Designing a minibinder against a Vogesella DUF4019 protein

The target is a DUF4019 domain-containing protein from Vogesella. Its site spans the edge and face of a sheet, with a neighboring helix and loops.

Target sequence: MPDTFFDRANDHWQQYTLPWLAQLDAGHHAGCWHTAAASLQQAITLADWQAALQALPPRQLRQLLACQHYRQPPAAAPCWVYQCISGNDEHAHRQETLTLQQQADGSWQVAGYFVHSADEQQG

Starting 68-residue binder: MKKYTVKIEDKNGKTSEVEAELKEELDPEAADDLLIQGSKQFFEEVKSIEITETLPDGKEYKRIIYLN

This is the structural model for those sequences.
């Protein structure tokens, strides 16, 4: 069993977060929405979700920068927040923030997805 | 990875405490930005975050960031 905070976070990232991101990268945006937590579905309609993601290029080689563990409270349920970066020498880096929320049955669903471009961080 | 404890205060004076680990290679400004972004996932209006960095020898370095 993982013994450190980061080992637990990294196992969780690989088990629950990367498969959802693989759907996103494959363009299965409706699937991403249908498998997301109810809070995400209530915040954005499927149509608006698909429209927002239509212009988002797929990403490869995501590097995990940060992991944060939120308990209840303040979250409505236990959550992990992951921040990762992608991109290479030829393309602007893109930061993504993902929130995974534990469900009553113990499963984990994406409750938030935010993209932060390198242009927004340049100031 | 570098260990942090983050104490978040929202506009209503409510506080929460969060455990985090960030890549060691991040400069302090980039690390602060990531912690701020994380706090915004659960609070609509974060007033401040207090960041406590814990070194391997147990020393703690604290700073507080006020948000507009």
């Amino acid at each position: 069993m993982p013994d450190t905070f980061f080992d637990r976070a990294n196992d969780h990232w690989q088990q629950y977060t990367l498969p959802w991101l693989a759907q996103l990268d494959a363009g299965h945006h409706a699937g991403c929405w249908h498998t997301a937590a109810a809070s995400l579905q209530q915040a954005i309609t499927l149509a608006d979700w698909q429209a927002a993601l239509q212009a988002l290029p797929p990403r490869q080689l995501r590097q995990l920068l940060a992991c944060q563990h939120y308990r209840q409270p303040p979250a409505a349920a236990p959550c992990w927040v992951y921040q990762c970066i992608s991109g290479n020498d030829e393309h602007a880096h893109r930061q993504e923030t993902l929130t995974l929320q534990q469900q009553a049955d113990g499963s984990w669903q994406v409750a938030g997805y935010f993209v932060h471009s390198a242009d927004e961080q340049q100031g | 990875m570098k260990k942090y404890t983050v104490k978040i205060e929202d506009k209503n004076g409510k506080t929460s405490e969060v455990e985090a680990e960030l890549k060691e290679e991040l400069d302090p400004e980039a690390a602060d930005d990531l912690l701020i972004q994380g706090s915004k996932q659960f609070f609509e209006e974060v007033k401040s975050i207090e960041i406590t960095e814990t070194l391997p020898d147990g020393k703690e370095y604290k700073r507080i960031i006020y948000l507009n």

The binder's second strand and following loop pair with the backbone of target L65, C67 and H69, while its first helix lies across target Y70, V81 and Q83. All structures here are computed, and effects on binding are predicted from them rather than measured. Each variant is compared with the reference, the best design so far, which changes only when a variant improves on it.

1. What happens with F42->R, in the binder's helix? Binding is expected to stay about the same. Arginine keeps phenylalanine's packing against target Y70 and C79 but gives up A75, V81 and T99, suggesting that those contacts are dispensable.

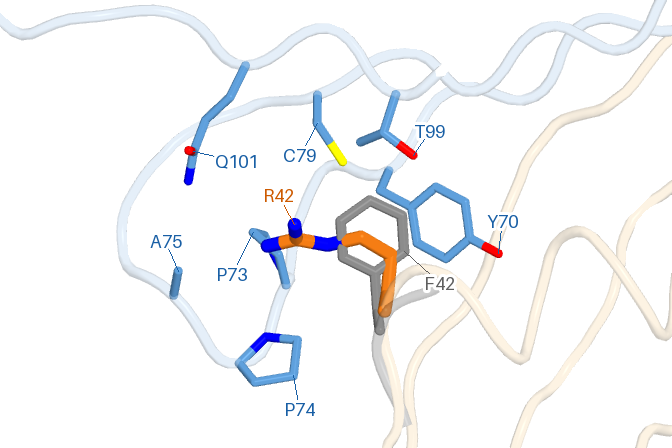
F42->R near target Y70, C79 and T99, with the old side chain gray, the new one orange and target residues blue. Only one of the repeated predictions is pictured each time, with dashes for its possible hydrogen bonds; the description keeps to bonds found in a majority of the models.

2. How about S39->G/F42->Q, in the same helix? Little change is expected. Binder position 39 hydrogen-bonds to target Y70 through its backbone, which glycine preserves, and glutamine still rests against target Y70 and V81.

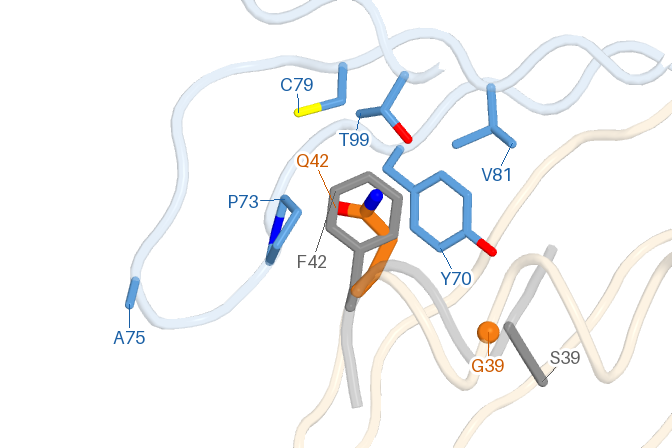
S39->G/F42->Q beside target Y70, C79 and V81.

3. What does L26->F do in a binder loop? It is expected to hurt. Leucine only grazes target L65, whereas phenylalanine packs against it, and binder Q37 gains a hydrogen bond to target T97. These contacts do not explain the loss.

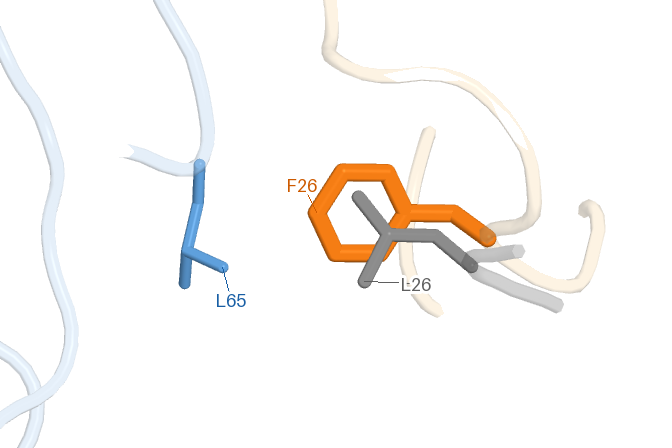
L26->F beside target L65.

4. How does K23->R/L34->W/F42->P fare? The combination is expected to hurt. In the loop, arginine retains target L65 but leaves Q63 and L64. In the helix, tryptophan lacks leucine's backbone hydrogen bonds to target Q68 and Q83, and proline reaches only Y70 and C79. Proline may also distort the helix, though no mutation is isolated.

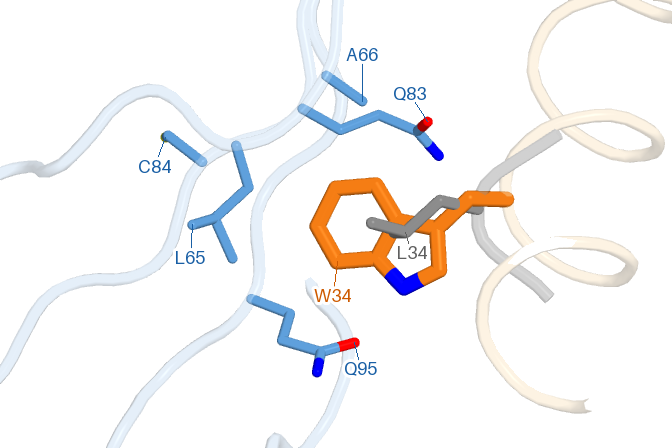
L34->W among target L65, A66, Q83 and Q95.

5. What of E21->M/Q37->E, in the second strand and the helix? The pair is expected to help and becomes the reference. Methionine keeps the strand pairing and adds packing against target C67, beside F5 and F6, a nonpolar patch that plausibly suits it better than glutamate. Binder E37 extends the hydrogen bonding from target Q83 and Q95 to T97 and H116. Either mutation could be responsible.

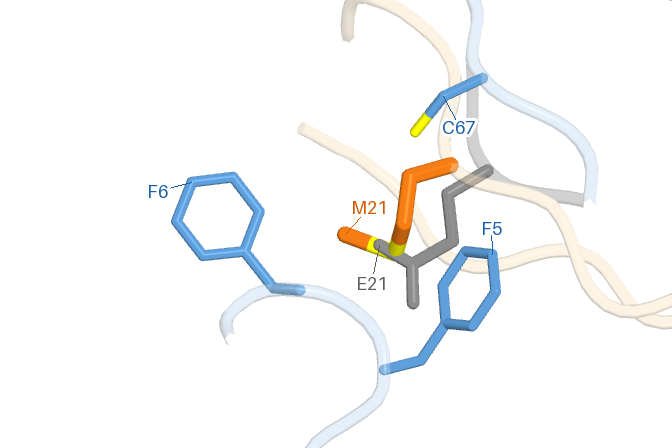
E21->M beside target F5, F6 and C67.

6. Where does E19->V/G38->T/F42->W lead? It is expected to hurt badly, and the binder cannot be placed reliably. Valine cannot make the strand glutamate's salt bridges to target R8 and R71, and the larger helix residues might crowd target Y70, but both explanations are conjecture.

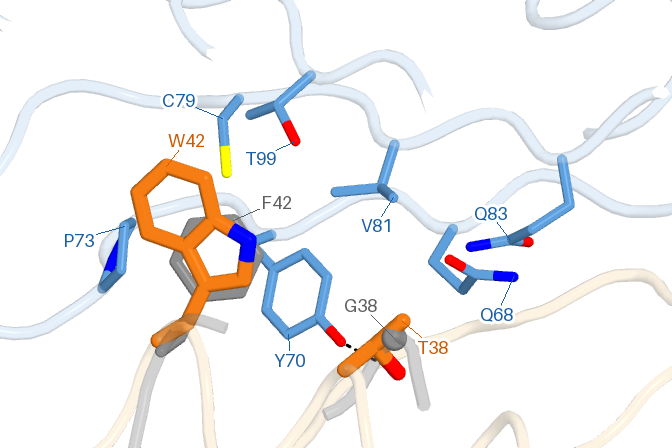
G38->T/F42->W near target Q68, Y70 and V81.

7. And I8->V/E37->K/F42->L? No appreciable difference is expected. First-strand position 8 still only brushes target Y70, and binder L42 packs against target Y70, P73 and C79. Lysine forfeits the hydrogen bonds of binder E37, so either they are not essential or new contacts, such as binder Q41 against target T97, compensate.

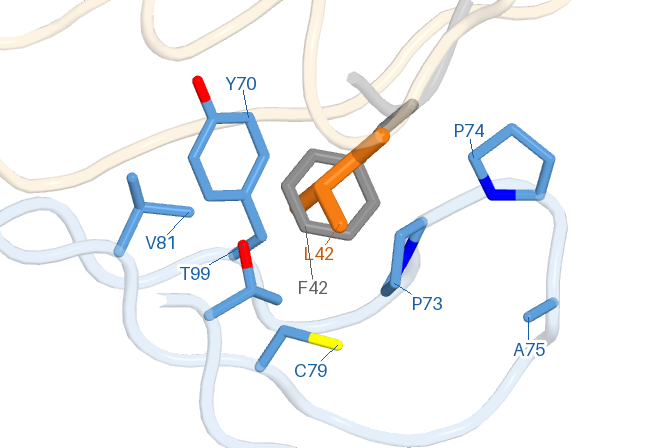
F42->L beside target Y70, P73 and C79.

8. What follows from E19->A/L35->E/F43->A? These mutations are expected to hurt severely, leaving no trustworthy model of the complex. The alanines remove side chains that meet target F5, R8, R71 and P74, while glutamate puts a charge where leucine lies against target Q68. Any of these could contribute.

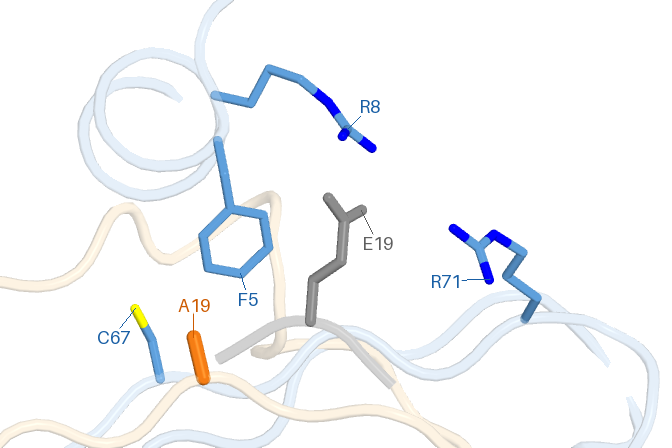
E19->A near target F5, R8 and R71, with the variant laid onto the reference pose.

9. What if two helix side chains shorten, as in L34->V/E37->D? This is expected to hurt greatly. Valine keeps packing against target Q83 but loses L65 and the backbone bonds to Q68 and Q83. Aspartate loses glutamate's hydrogen bonds and scarcely reaches target Q83 and Q95. With the chemistry conserved, reach may be the problem.

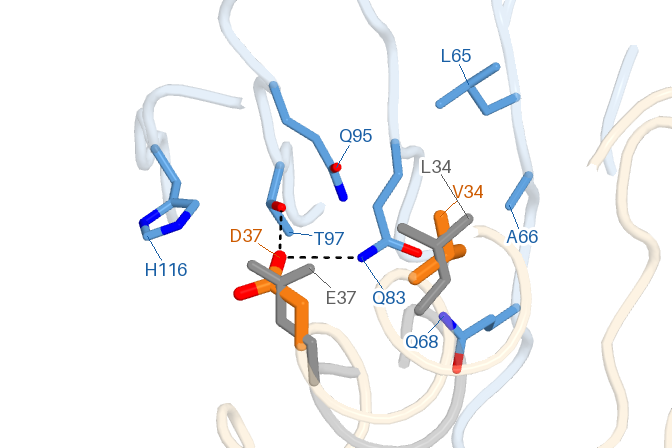
L34->V/E37->D among target L65, Q83, Q95 and H116.

10. How does K23->I/L35->I/E37->A compare? It is expected to hurt considerably, and the binder's position becomes uncertain. Isoleucine and alanine cannot supply the side-chain hydrogen bonds of binder K23 to target Q63, or of binder E37 to the target's sheet. Branching at binder position 35, next to target Q68, might also strain the helix.

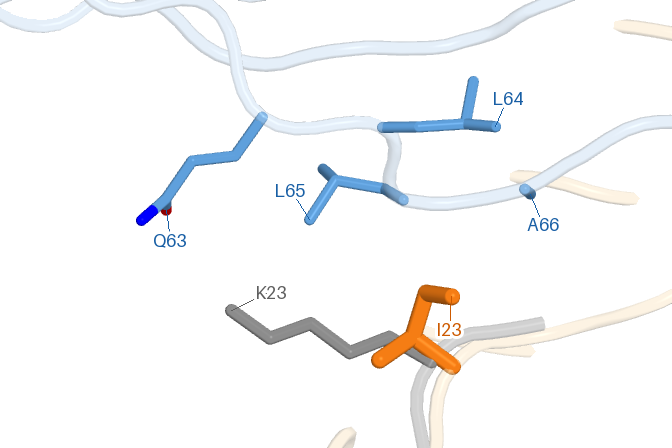
K23->I beside target Q63, L64 and L65.

11. What does one methyl group do, in G38->A? It is expected to help, and this variant becomes the reference. Glycine offers target Y70 a backbone hydrogen bond; alanine packs against it instead, as binder I8 now does too. The methyl probably fills a small gap and may steady the helix.

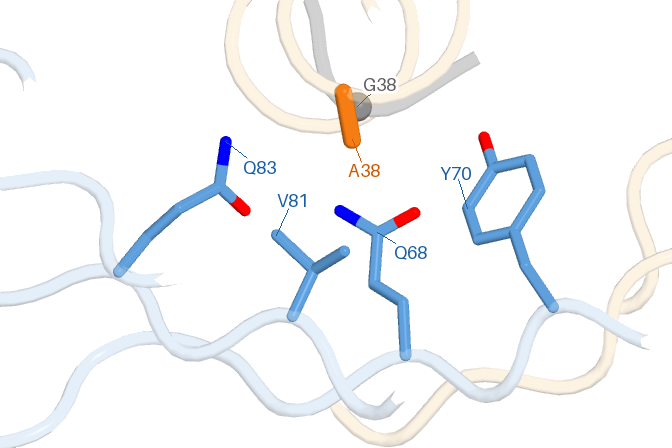
G38->A among target Q68, Y70, V81 and Q83.

12. What comes of E17->K/E37->Y/F42->H? Together they are expected to hurt a great deal. Second-strand position 17 loses its faint contact with target R71. Tyrosine trades hydrogen bonds to target Q83, Q95 and T97 for packing against T97, and histidine bonds to target T99 but leaves P74, A75 and C79. Their effects cannot be separated.

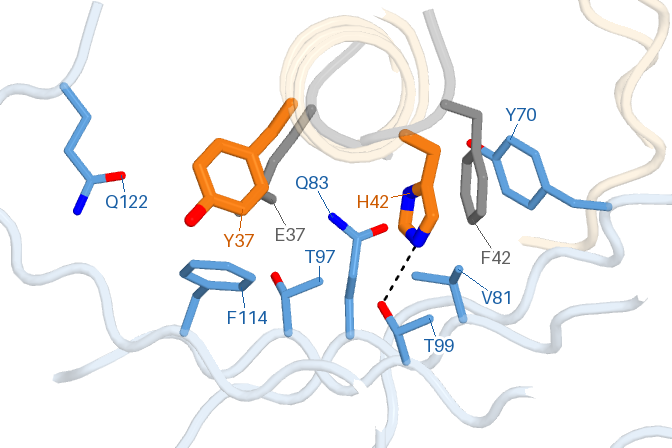
E37->Y/F42->H near target Y70, Q83, T97 and T99.

13. How about K40->Y, also in the helix? The expected effect is neutral. Neither side chain has a lasting contact with the target, which probably explains the tolerance, although the contacts of binder E37 and F42 shift.

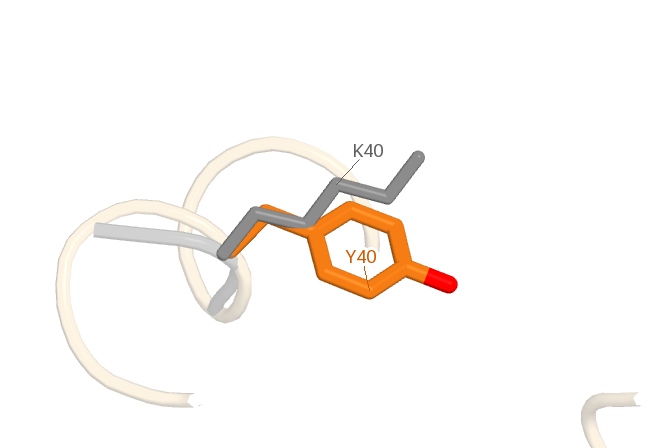
K40->Y, with no target residue close enough to draw.

14. What does L34->E do on its own? This mutation is expected to hurt sharply. Leucine packs against target L65 and Q83, with backbone bonds to Q68 and Q83; glutamate holds none of these. A charge seems ill suited beside target L65, and new salt bridges elsewhere do not make up for it.

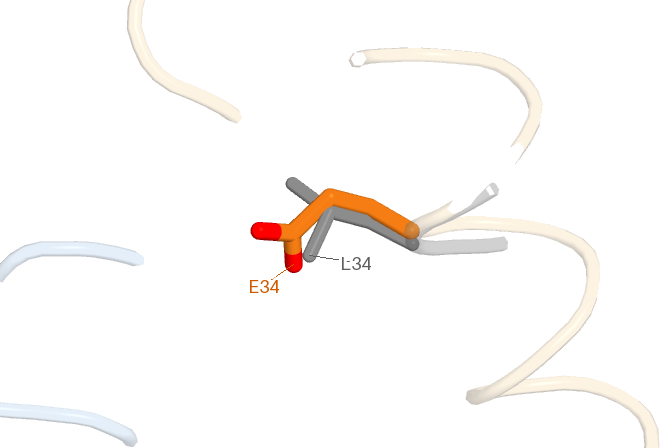
L34->E, with the old binder laid onto the new pose and no target residue close enough to draw.

15. And E19->T/A38->F? The pair is expected to hurt heavily, with no dependable binding arrangement. Threonine cannot keep the salt bridge to target R71, and phenylalanine may overfill alanine's space against target Y70. As in variant 6, the two positions change together, so the cause stays open.

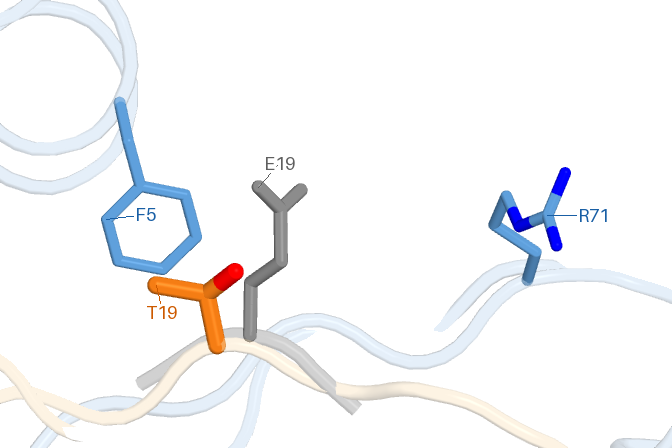
E19->T beside target F5 and R71.

16. What is the effect of E17->D/L26->I/F42->H? It is expected to hurt substantially. Aspartate loses the light touch on target R71, isoleucine settles against target L65, and histidine retains only target Y70 and V81. Histidine may fit poorly here, but both variants carrying it also replace binder E17.

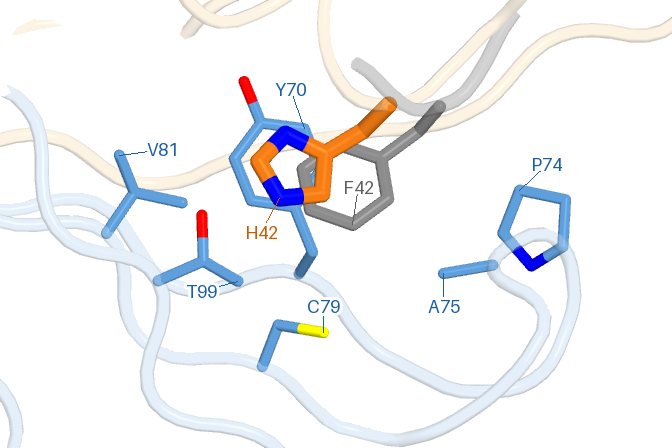
F42->H among target Y70, P74, C79 and V81.

17. How does K3->R/S16->A/L35->F turn out? The set is expected to help and becomes the reference. Where first-strand lysine has no stable partner, arginine forms a salt bridge with target D3 and lies against F5. Binder F35 packs against target Q68, which leucine only skims, while binder A16 loosens contact with target P74. The new contacts plausibly outweigh that loss.

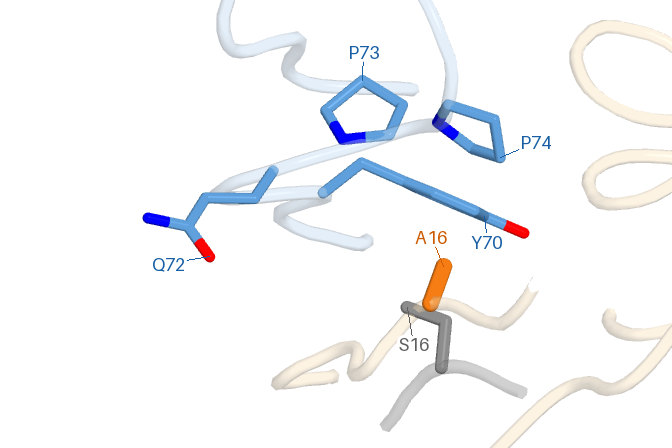
S16->A near target Y70, Q72 and P74.

18. What happens when R3->K/M21->E/F35->L restores three starting residues? The reversal is expected to hurt. Lysine lets go of target D3 and F5, glutamate loses packing against target F6, A9 and C67, and leucine draws back from target Q68. This supports the replaced residues as a group, without singling one out.

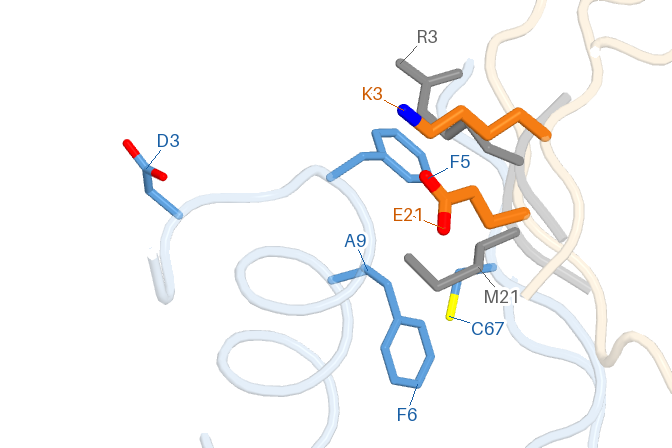
R3->K/M21->E near target D3, F5, F6, A9 and C67.

The best design is variant 17, carrying K3->R/S16->A/E21->M/L35->F/Q37->E/G38->A. It is predicted to bind far better than the start, with a confidently modelled interface.

Final sequence: MKRYTVKIEDKNGKTAEVEAMLKEELDPEAADDLFIEASKQFFEEVKSIEITETLPDGKEYKRIIYLN

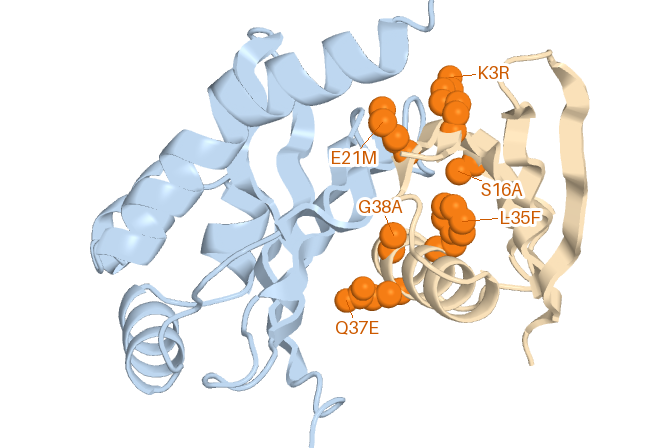
The final complex, with the target pale blue, the binder pale orange and side chains that differ from the start as orange spheres.

What, then, does this target want? The predictions favor backbone pairing through binder positions 19, 21 and 23, with a helix across the target's sheet. Single mutations give the clearest support to leucine over glutamate at binder position 34 and alanine over glycine at 38. Combined mutations favor binder R3 and M21 around target D3, F5 and F6, an aromatic F35 against target Q68, and a hydrogen-bonding E37, though lysine is tolerated there in one combination. They also favor keeping the binder's acidic E19 near target R8 and R71, and its K23 near target Q63.

Binder position 42 accepts phenylalanine, arginine, glutamine or leucine against target Y70, and position 40 accepts tyrosine. The predictions disfavor a negative charge at binder position 34 and phenylalanine at 26. Less certainly, because other mutations come with them, they also disfavor resizing L34, exceeding alanine's size at 38, and placing histidine, proline or tryptophan at 42.